A nanobody against trehalose 6-phosphate phosphatase

We start with a 121-residue nanobody modelled against trehalose 6-phosphate phosphatase from Hyphomicrobiales. Nothing here is measured in the laboratory: both the structures and the effects on binding are computed.

Target: MRGVQKPPTLDLPAGQWALFLDIDGTLLEHASHPDAVFVSEELRGLLGNIEQRLGGALAFITGRSVSVADRLFHPLKLRVAGLYGLEHRLTPDGPVEVADAPADVAALADAIEAELGRNQVYIERKGPILAIHTRAAPHLLARATHLVEQALAQLPDGYRVILGNAGVELMPLEAAKGAAVRRFMTIPPFAGRRPVFLGDDAPDENGFEAINEAGGISIRIRPRGPTAAEYVLNDVSSAIGWLKANFETSPVP

Starting nanobody: QVQLVESGGGLVQPGGSLRLSCAASGIDISENTIGWYRQAPGKQRELVARSSRDGSLNYADSVKGRFTISRDNDKSTVYLQMNSLKPEDTAVYYCNILFLNERYSELHSSWGQGTQVTVSS

The predicted pose of the binder on its target:
């Protein structure tokens, strides 16, 4: 039964795995505002150690921009797909590649902000991606969702809306965590390895699908309802513990 | 995969009627927002009529009282009954569906290729 069992202890040498990690809700607890999160030195150290043991086959797959991910984890710089894959940094010292977007959503963002009232929710404008964060004002989720649904009907083909528990996001179809994972899996050091993906929310479901198709290990954190992930863990602490057990302390091949 | 095919357009005299159909495949239309939009040459696409998933109906002011959107869920078909047609109703009419992919908690939009309506003496 998908989504009801704990992930196994991994039984292959570290060099045979590729690890993909969501950030918010997976490595860091959610906060009422996206800027109100903190990355401990212990977490930075853990991720640095894991990257080294994997020979570089570790990447973030995140809705945050590459620059924000770098700021949060500074001085650690990992490979990252930011903005759900609209930004890629394929090597730690490499350039950030940015995809073009089909439409400008700024006018839609302005209209939604006007309807909701300024400062009632946090409206995040991430280039072609519009995210409405309602964790600090949960009673506004349904209205925010309705406004974004109306916005979707006004856009040309090539957009979708991700319906979350504490927010809603409008984004191009090209902004897809599964596609980002597949891209990393075509290049060294990821290519040829068995992939693992940890994520916690609706945007990660696309990533779980890609992992399952590749015969990898998909793990949903703090599950709520159906998931494509094969395995579940209860919380961020459990996710960190599983990573330590399998990648920081496992035998070297 | 979701596909929409519009039909029922054509040439009609002012004051006449047409019934547009939008056949949907790959989706159960009963729980989704569906709508008709139109685009005249050189103009932006505009809403004509929408039937929302919650059952509410919305019409453009220019068509209220003349046009009616409806559904036949058993045939997976959406209709636009157009009465008292005017030359300014001349346009390509498009069907649109907003549908939920429950597996991914994603809302998507899909469009038909359109059907021409021409109101002319």
């Amino acid at each position: 039964m998908r989504g009801v069992q704990k992930p196994p202890t991994l039984d292959l040498p570290a060099g045979q795995w590729a690890l993909f990690l969501d950030i918010d809700g997976t490595l860091l607890e959610h906060a009422s505002h996206p800027d109100a999160v903190f990355v401990s030195e212990e977490l930075r150290g853990l991720l640095g150690n894991i990257e080294q043991r994997l020979g570089g086959a570790l990447a973030f797959i995140t809705g945050r921009s590459v620059s924000v991910a770098d700021r949060l984890f500074h001085p650690l710089k990992l490979r990252v797909a930011g903005l759900y894959g609209l930004e890629h940094r394929l090597t730690p010292d490499g350039p950030v590649e940015v995809a073009d977007a089909p439409a400008d959503v700024a006018a839609l963002a302005d209209a939604i902000e006007a309807e909701l009232g300024r400062n009632q929710v946090y409206i995040e404008r991430k280039g072609p991606i519009l995210a409405i964060h309602t964790r600090a004002a949960p009673h506004l989720l349904a209205r925010a969702t309705h406004l974004v649904e109306q916005a979707l009907a006004q856009l040309p083909d090539g957009y979708r809306v991700i319906l979350g528990n504490a927010g809603v996001e409008l984004m191009p179809l090209e902004a897809a965590k599964g596609a980002a994972v597949r891209r990393f899996m075509t290049i060294p050091p990821f290519a040829g390895r068995r992939p693992v993906f940890l994520g916690d929310d609706a945007p990660d479901e696309n990533g779980f699908e890609a992992i399952n198709e590749a015969g990898g290990i998909s793990i949903r954190i703090r599950p709520r309802g159906p998931t494509a992930a094969e395995y579940v863990l209860n919380d961020v602490s459990s996710a960190i513990g599983w990573l330590k057990a399998n990648f920081e302390t496992s035998p070297v091949p | 995969q979701v596909q929409l095919v519009e039909s029922g357009g054509g040439l009609v005299q002012p004051g006449g009627s047409l019934r547009l159909s939008c056949a949907a495949s790959g989706i159960d239309i009963s729980e989704n927002t569906i709508g008709w939009y139109r685009q005249a040459p050189g103009k932006q696409r505009e809403l004509v009529a929408r039937s929302s998933r919650d059952g509410s109906l919305n019409y453009a002011d220019s068509v209220k009282g003349r046009f009616t959107i409806s559904r036949d869920n058993d045939k997976s078909t959406v209709y636009l009954q157009m009465n008292s047609l005017k030359p300014e109703d001349t346009a390509v009419y498009y069907c649109n569906i907003l549908f939920l992919n429950e597996r991914y908690s994603e809302l998507h939009s899909s469009w038909g290729q359109g059907t021409q309506v021409t109101v002319s003496s």

Numbering is sequential along each chain, and every residue mentioned above 121 is the target's. The nanobody sits mainly on CDR3, whose Ser105 and Leu107 form backbone hydrogen bonds with Leu163 and Val161 in a target strand. Glu106 makes a salt bridge with Arg160, and His108 rests against that arginine. On a neighbouring helix, Leu98 touches Leu152 and Ala153, while Arg53 of CDR2 pairs with Glu149. Arg103 and Tyr104 reach Glu209 on another helix. Each trial is made from, and compared with, the best so far, our working design.

1. We begin with Asn101→Asp + Ser105→Gln + Leu107→Ile, and predicted affinity is much higher. All three CDR3 substitutions enter the working design. Both backbone bonds to the target strand survive. Ile107 trades Leu152 for Leu163, Gln105 gives up packing on Leu163, and position 101 has no lasting contact before or after. Isoleucine's branched shape may suit a strand-like backbone, but this trial cannot divide the credit.

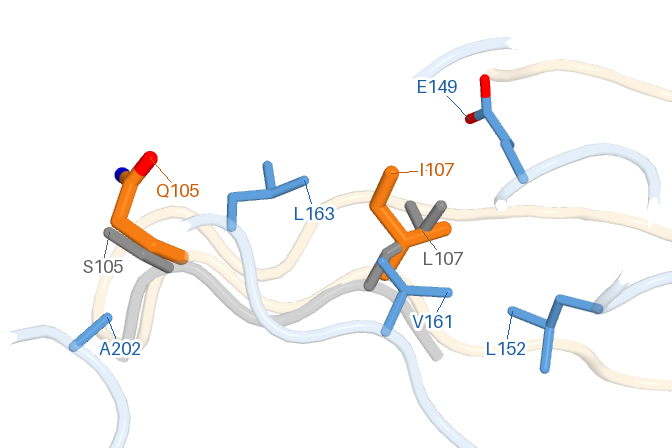
Leu107→Ile and Ser105→Gln beside Glu149, Val161 and Leu163, with old side chains gray, new ones orange and target residues blue. Dashes in these pictures mark polar contacts in a single prediction; the text goes by what most predictions agree on, which may be fewer bonds.

2. Tyr104→Gly + Ser109→Gly comes out far behind in the prediction. Tyr104 was hydrogen-bonded to the target's Glu209 and Ser109 touched Leu152; now the nanobody cannot be placed reliably. Two glycines may leave CDR3 too flexible.

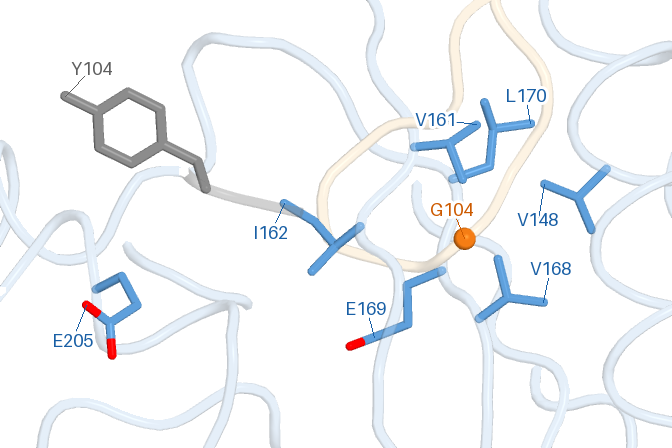
Tyr104→Gly, with the variant overlaid on the earlier pose, near target Val161, Ile162 and Glu205.

3. With Leu98→Phe, predicted affinity is lower. Leucine lies against Glu149, Leu152 and Ala153 on the target helix, and phenylalanine keeps only the last two. A rigid ring probably fits this surface less well.

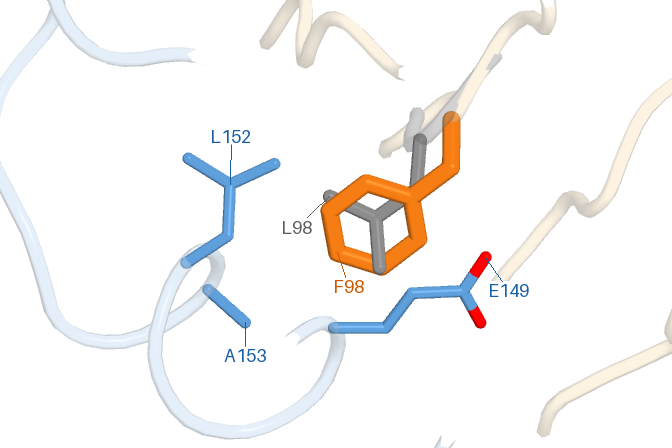
Leu98→Phe beside target Glu149, Leu152 and Ala153.

4. Next is Ile34→Val + Gln105→Tyr + Ile107→Leu, which falls behind in the prediction. Tyr105 adds packing on the target's Leu163 and Ala202, and a hydrogen bond to the Pro226 backbone. Leu107 exchanges Leu163 for Val161, while position 34 in CDR1 stays off the interface. Tyrosine's extra contacts do not rescue the combination.

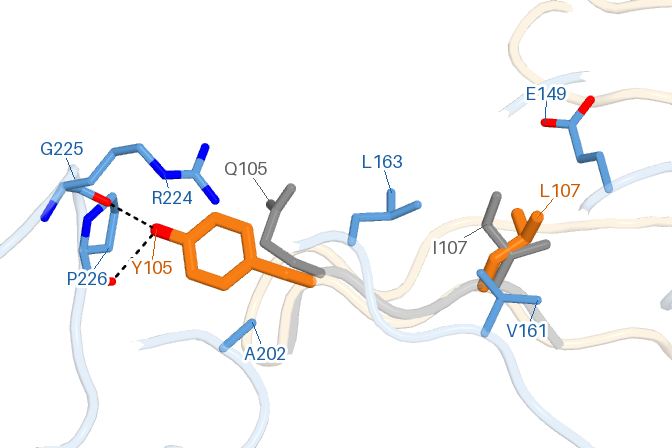
Gln105→Tyr and Ile107→Leu among target Glu149, Val161, Leu163, Ala202 and Pro226.

5. Arg103→Lys leaves predicted affinity essentially unchanged. Arginine only grazes the target's Glu209, whereas lysine forms a salt bridge with it. Both are positive, which may matter more than the exact pairing. We keep arginine.

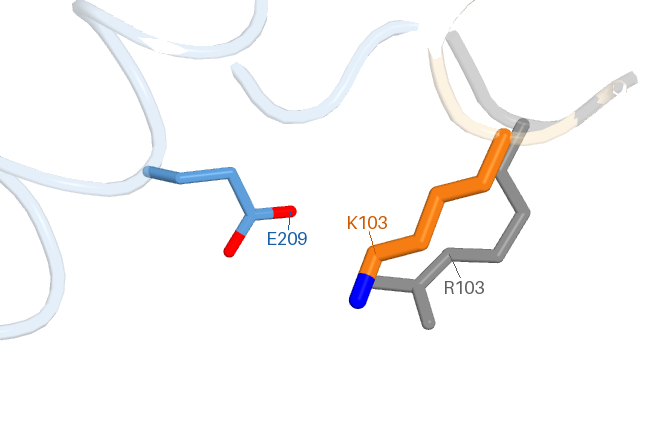
Arg103→Lys beside target Glu209.

6. For Ile107→Lys, predicted affinity is much lower. Lysine retains the packing and the backbone bond, and even adds a salt bridge to the target's Glu149. A likely cost is putting a charge, which prefers water, beside hydrophobic Leu163.

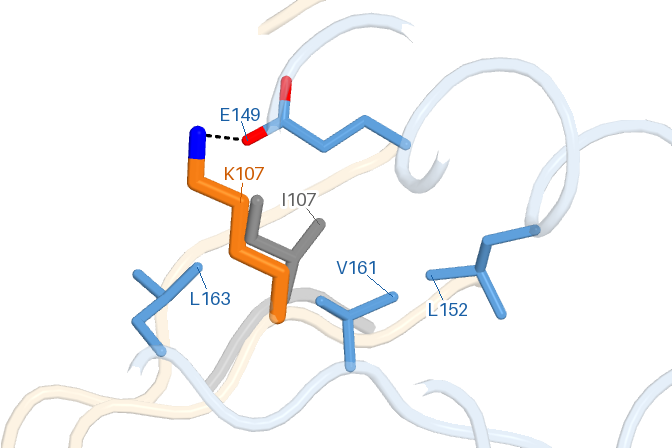
Ile107→Lys among target Glu149, Leu152, Val161 and Leu163.

7. Thr33→Asp, in CDR1, lands far behind in the prediction. Neither residue holds a steady contact, yet the nanobody shifts on the target. Repulsion from nearby Glu149 is a plausible cause.

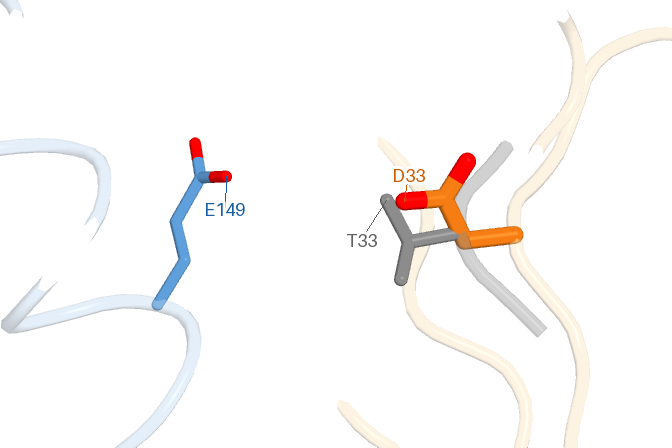
Thr33→Asp near target Glu149.

8. Now take Ile107→Leu alone: predicted affinity is lower. Leucine keeps the target's Glu149 and the backbone bond to Val161, but loses Leu163. These side chains are isomers, so shape appears to matter, and this substitution probably contributed to the loss in trial 4.

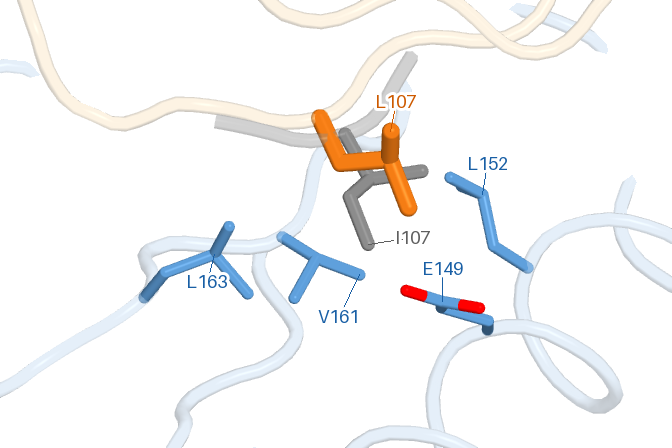
Ile107→Leu among target Glu149, Leu152, Val161 and Leu163.

9. The prediction puts Arg103→Ile + Tyr104→Ser + Ile107→Phe far behind, with no dependable binding arrangement. The substitutions remove a positive charge and a hydrogen-bonding ring near the target's Glu209, and put a bulky ring beside the strand. We cannot single out a cause.

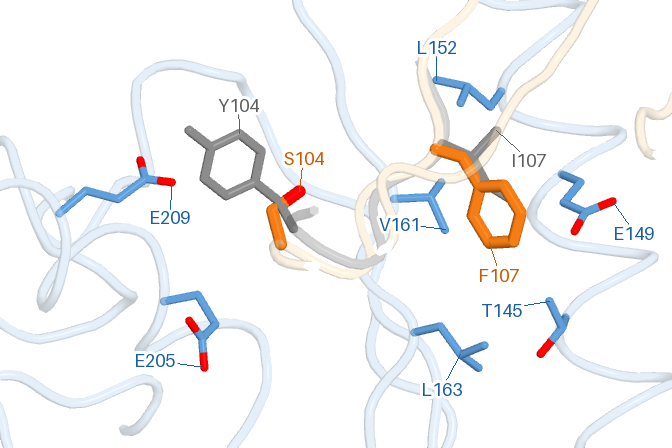
Ile107→Phe and Tyr104→Ser with target Glu149, Leu163, Glu205 and Glu209.

10. Thr33→Ser + Ile107→Gln gives much lower predicted affinity. Gln107 keeps the backbone bond but swaps the target's Leu163 for Leu152, and Ser33 makes no stable contact. A polar group at 107 may be costly, as with lysine, though serine could share the blame.

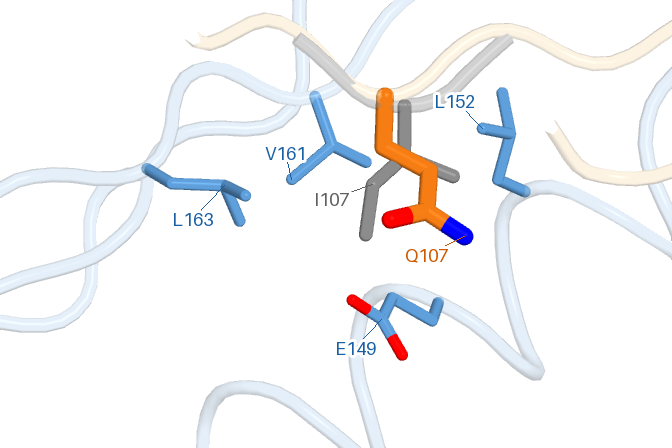
Ile107→Gln among target Glu149, Leu152, Val161 and Leu163.

11. With Arg50→Asn + Glu106→Ile + His108→Leu, the design comes out behind in the prediction. Position 50 in CDR2 loses the target's Gln150. Ile106 packs on Ile162 but gives up the salt bridge to Arg160, which Leu108 still touches. The new hydrophobic contact apparently does not repay those losses.

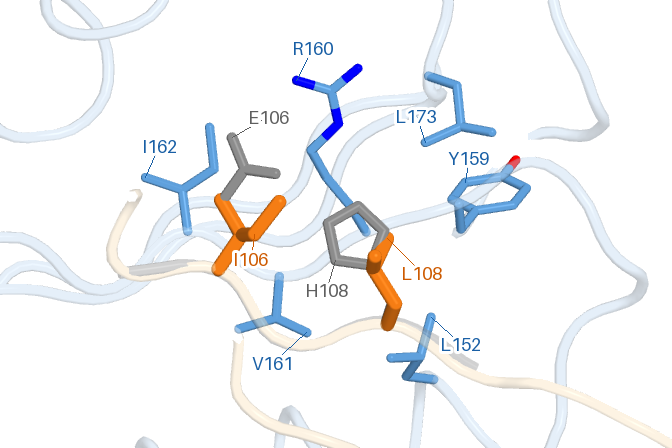
Glu106→Ile and His108→Leu beside target Arg160 and Ile162.

12. Leu98→Thr + Leu100→Val + Gln105→Trp comes out about level in the prediction and is not kept. Thr98 hydrogen-bonds to the target's Glu149 but leaves Leu152 and Ala153. Trp105 reaches Ala202, Glu205, Gly225 and the Pro226 backbone, while position 100 still only brushes Leu163. Gains and losses may cancel.

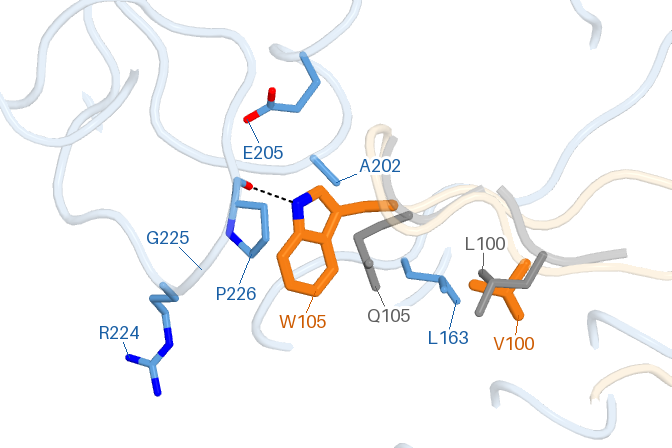
Gln105→Trp and Leu100→Val near target Leu163, Ala202, Glu205 and Pro226.

13. For Tyr104→Lys, predicted affinity is higher, and lysine joins the working design. Tyrosine's hydrogen bond and packing with the target's Glu209 disappear, and lysine merely skims Leu163, so direct contacts do not explain the gain. Longer-range attraction to acidic Glu205 and Glu209 might. Evidently the ring is dispensable, despite trials 2 and 9.

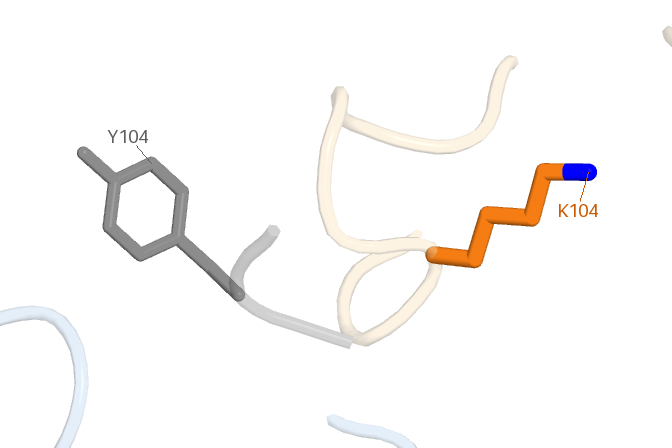
Tyr104→Lys, with the old binder overlaid on the new pose and no target residue close enough to draw.

14. Leu98→Asn makes predicted affinity much lower. Asparagine hydrogen-bonds to the backbone of the target's Glu149, and the nanobody's Thr33 gains a bond to that residue too. Packing on Leu152 and Ala153 is lost, however, and this short polar side chain seems a poor replacement.

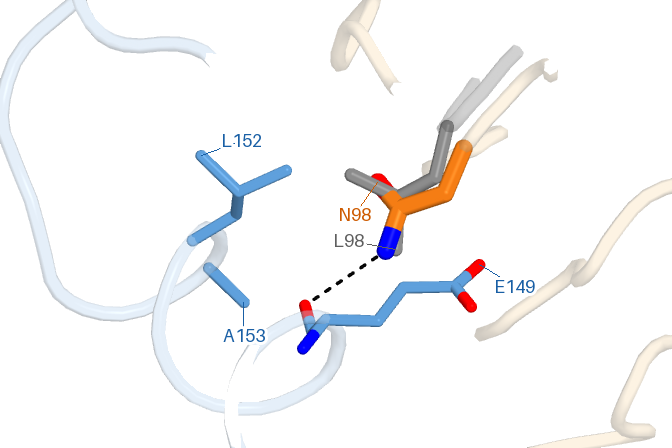
Leu98→Asn beside target Glu149, Leu152 and Ala153.

15. Thr33→Ile comes out behind in the prediction. Both side chains only just reach the target's Glu149, so the contacts say little. Threonine's hydroxyl may make it a better neighbour for the carboxylate.

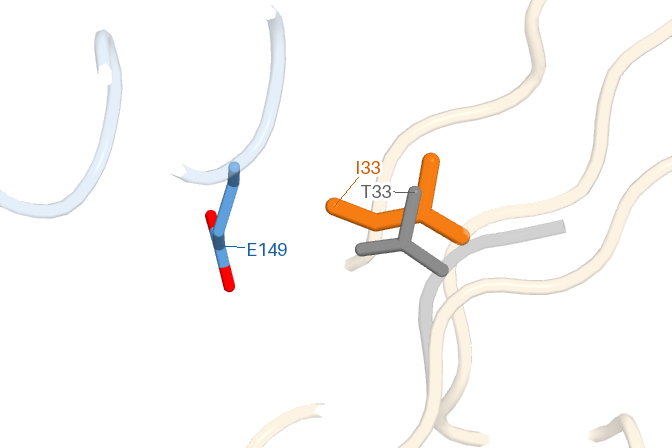
Thr33→Ile near target Glu149.

16. With Leu100→Phe + Ile107→Val, predicted affinity is lower. Phe100 now packs against the target's Leu163, and Val107 keeps Glu149 and Leu163 while exchanging packing on Val161 for Leu152. Valine may be too small or the ring may crowd the site; the pair leaves that open.

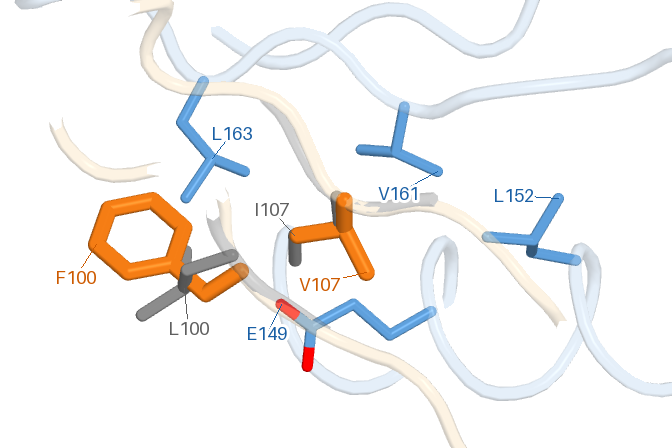
Ile107→Val and Leu100→Phe among target Glu149, Leu152, Val161 and Leu163.

17. Asn96→Leu + Leu98→Gln comes out ahead in the prediction, and both are kept. Position 96 stays at the fringe of the target's Ala153. Gln98 leaves Leu152 and Ala153 and bonds to the Glu149 backbone, while the nanobody's Thr33 also gains a bond to Glu149. Asparagine did the same in trial 14, so contacts do not explain the difference. Glutamine's longer reach or the hydrophobic Leu96 could be responsible.

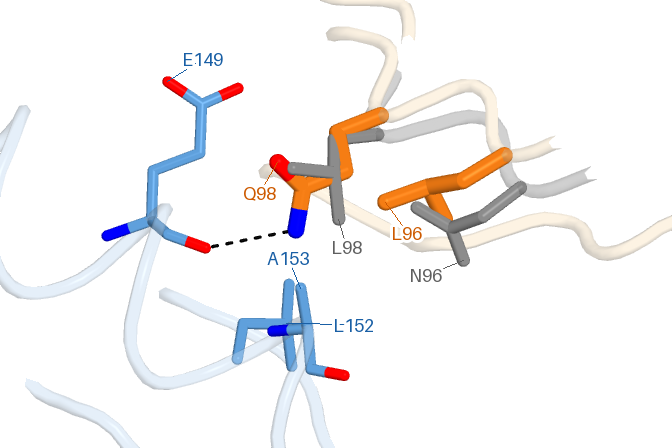
Leu98→Gln and Asn96→Leu beside target Glu149, Leu152 and Ala153.

The best design overall carries Asn96→Leu + Leu98→Gln + Asn101→Asp + Tyr104→Lys + Ser105→Gln + Leu107→Ile. Its predicted affinity is much higher than the starting design's, and its interface is modelled with confidence.

Final nanobody: QVQLVESGGGLVQPGGSLRLSCAASGIDISENTIGWYRQAPGKQRELVARSSRDGSLNYADSVKGRFTISRDNDKSTVYLQMNSLKPEDTAVYYCLIQFLDERKQEIHSSWGQGTQVTVSS

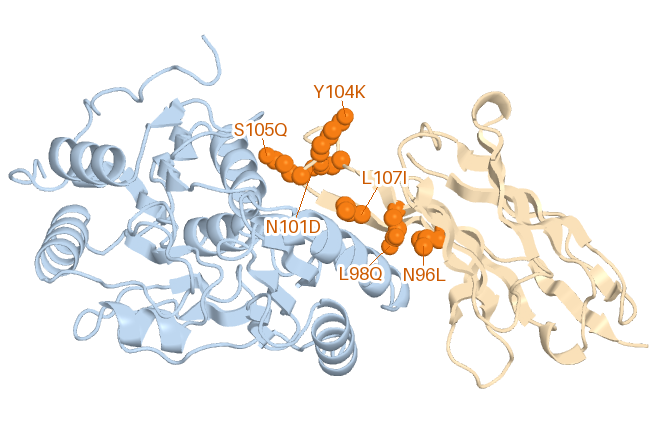
The final complex, with the target pale blue, the nanobody pale orange and side chains that differ from the start as orange spheres.

So what does this target want? The predictions favor a CDR3 that pairs its backbone with the target's Val161 and Leu163 through positions 107 and 105. Isoleucine is preferred at 107, packing on Glu149, Val161 and Leu163; leucine and especially lysine do worse. Glutamine serves at 105, where combinations with larger rings bring no net gain.

Around that core, the predictions favor complementary charge: Arg103 facing the target's Glu205 and Glu209, lysine at 104, Glu106 against Arg160, and Arg53 against Glu149. Thr33 also bonds to Glu149, and Arg50 rests on Gln150. Position 98 takes leucine, or glutamine together with Leu96.

The predictions argue against aspartate or isoleucine at 33, phenylalanine or asparagine at 98, and glycines at 104 and 109 together. They also show that an added salt bridge or hydrogen bond need not help unless the whole side chain suits its surroundings.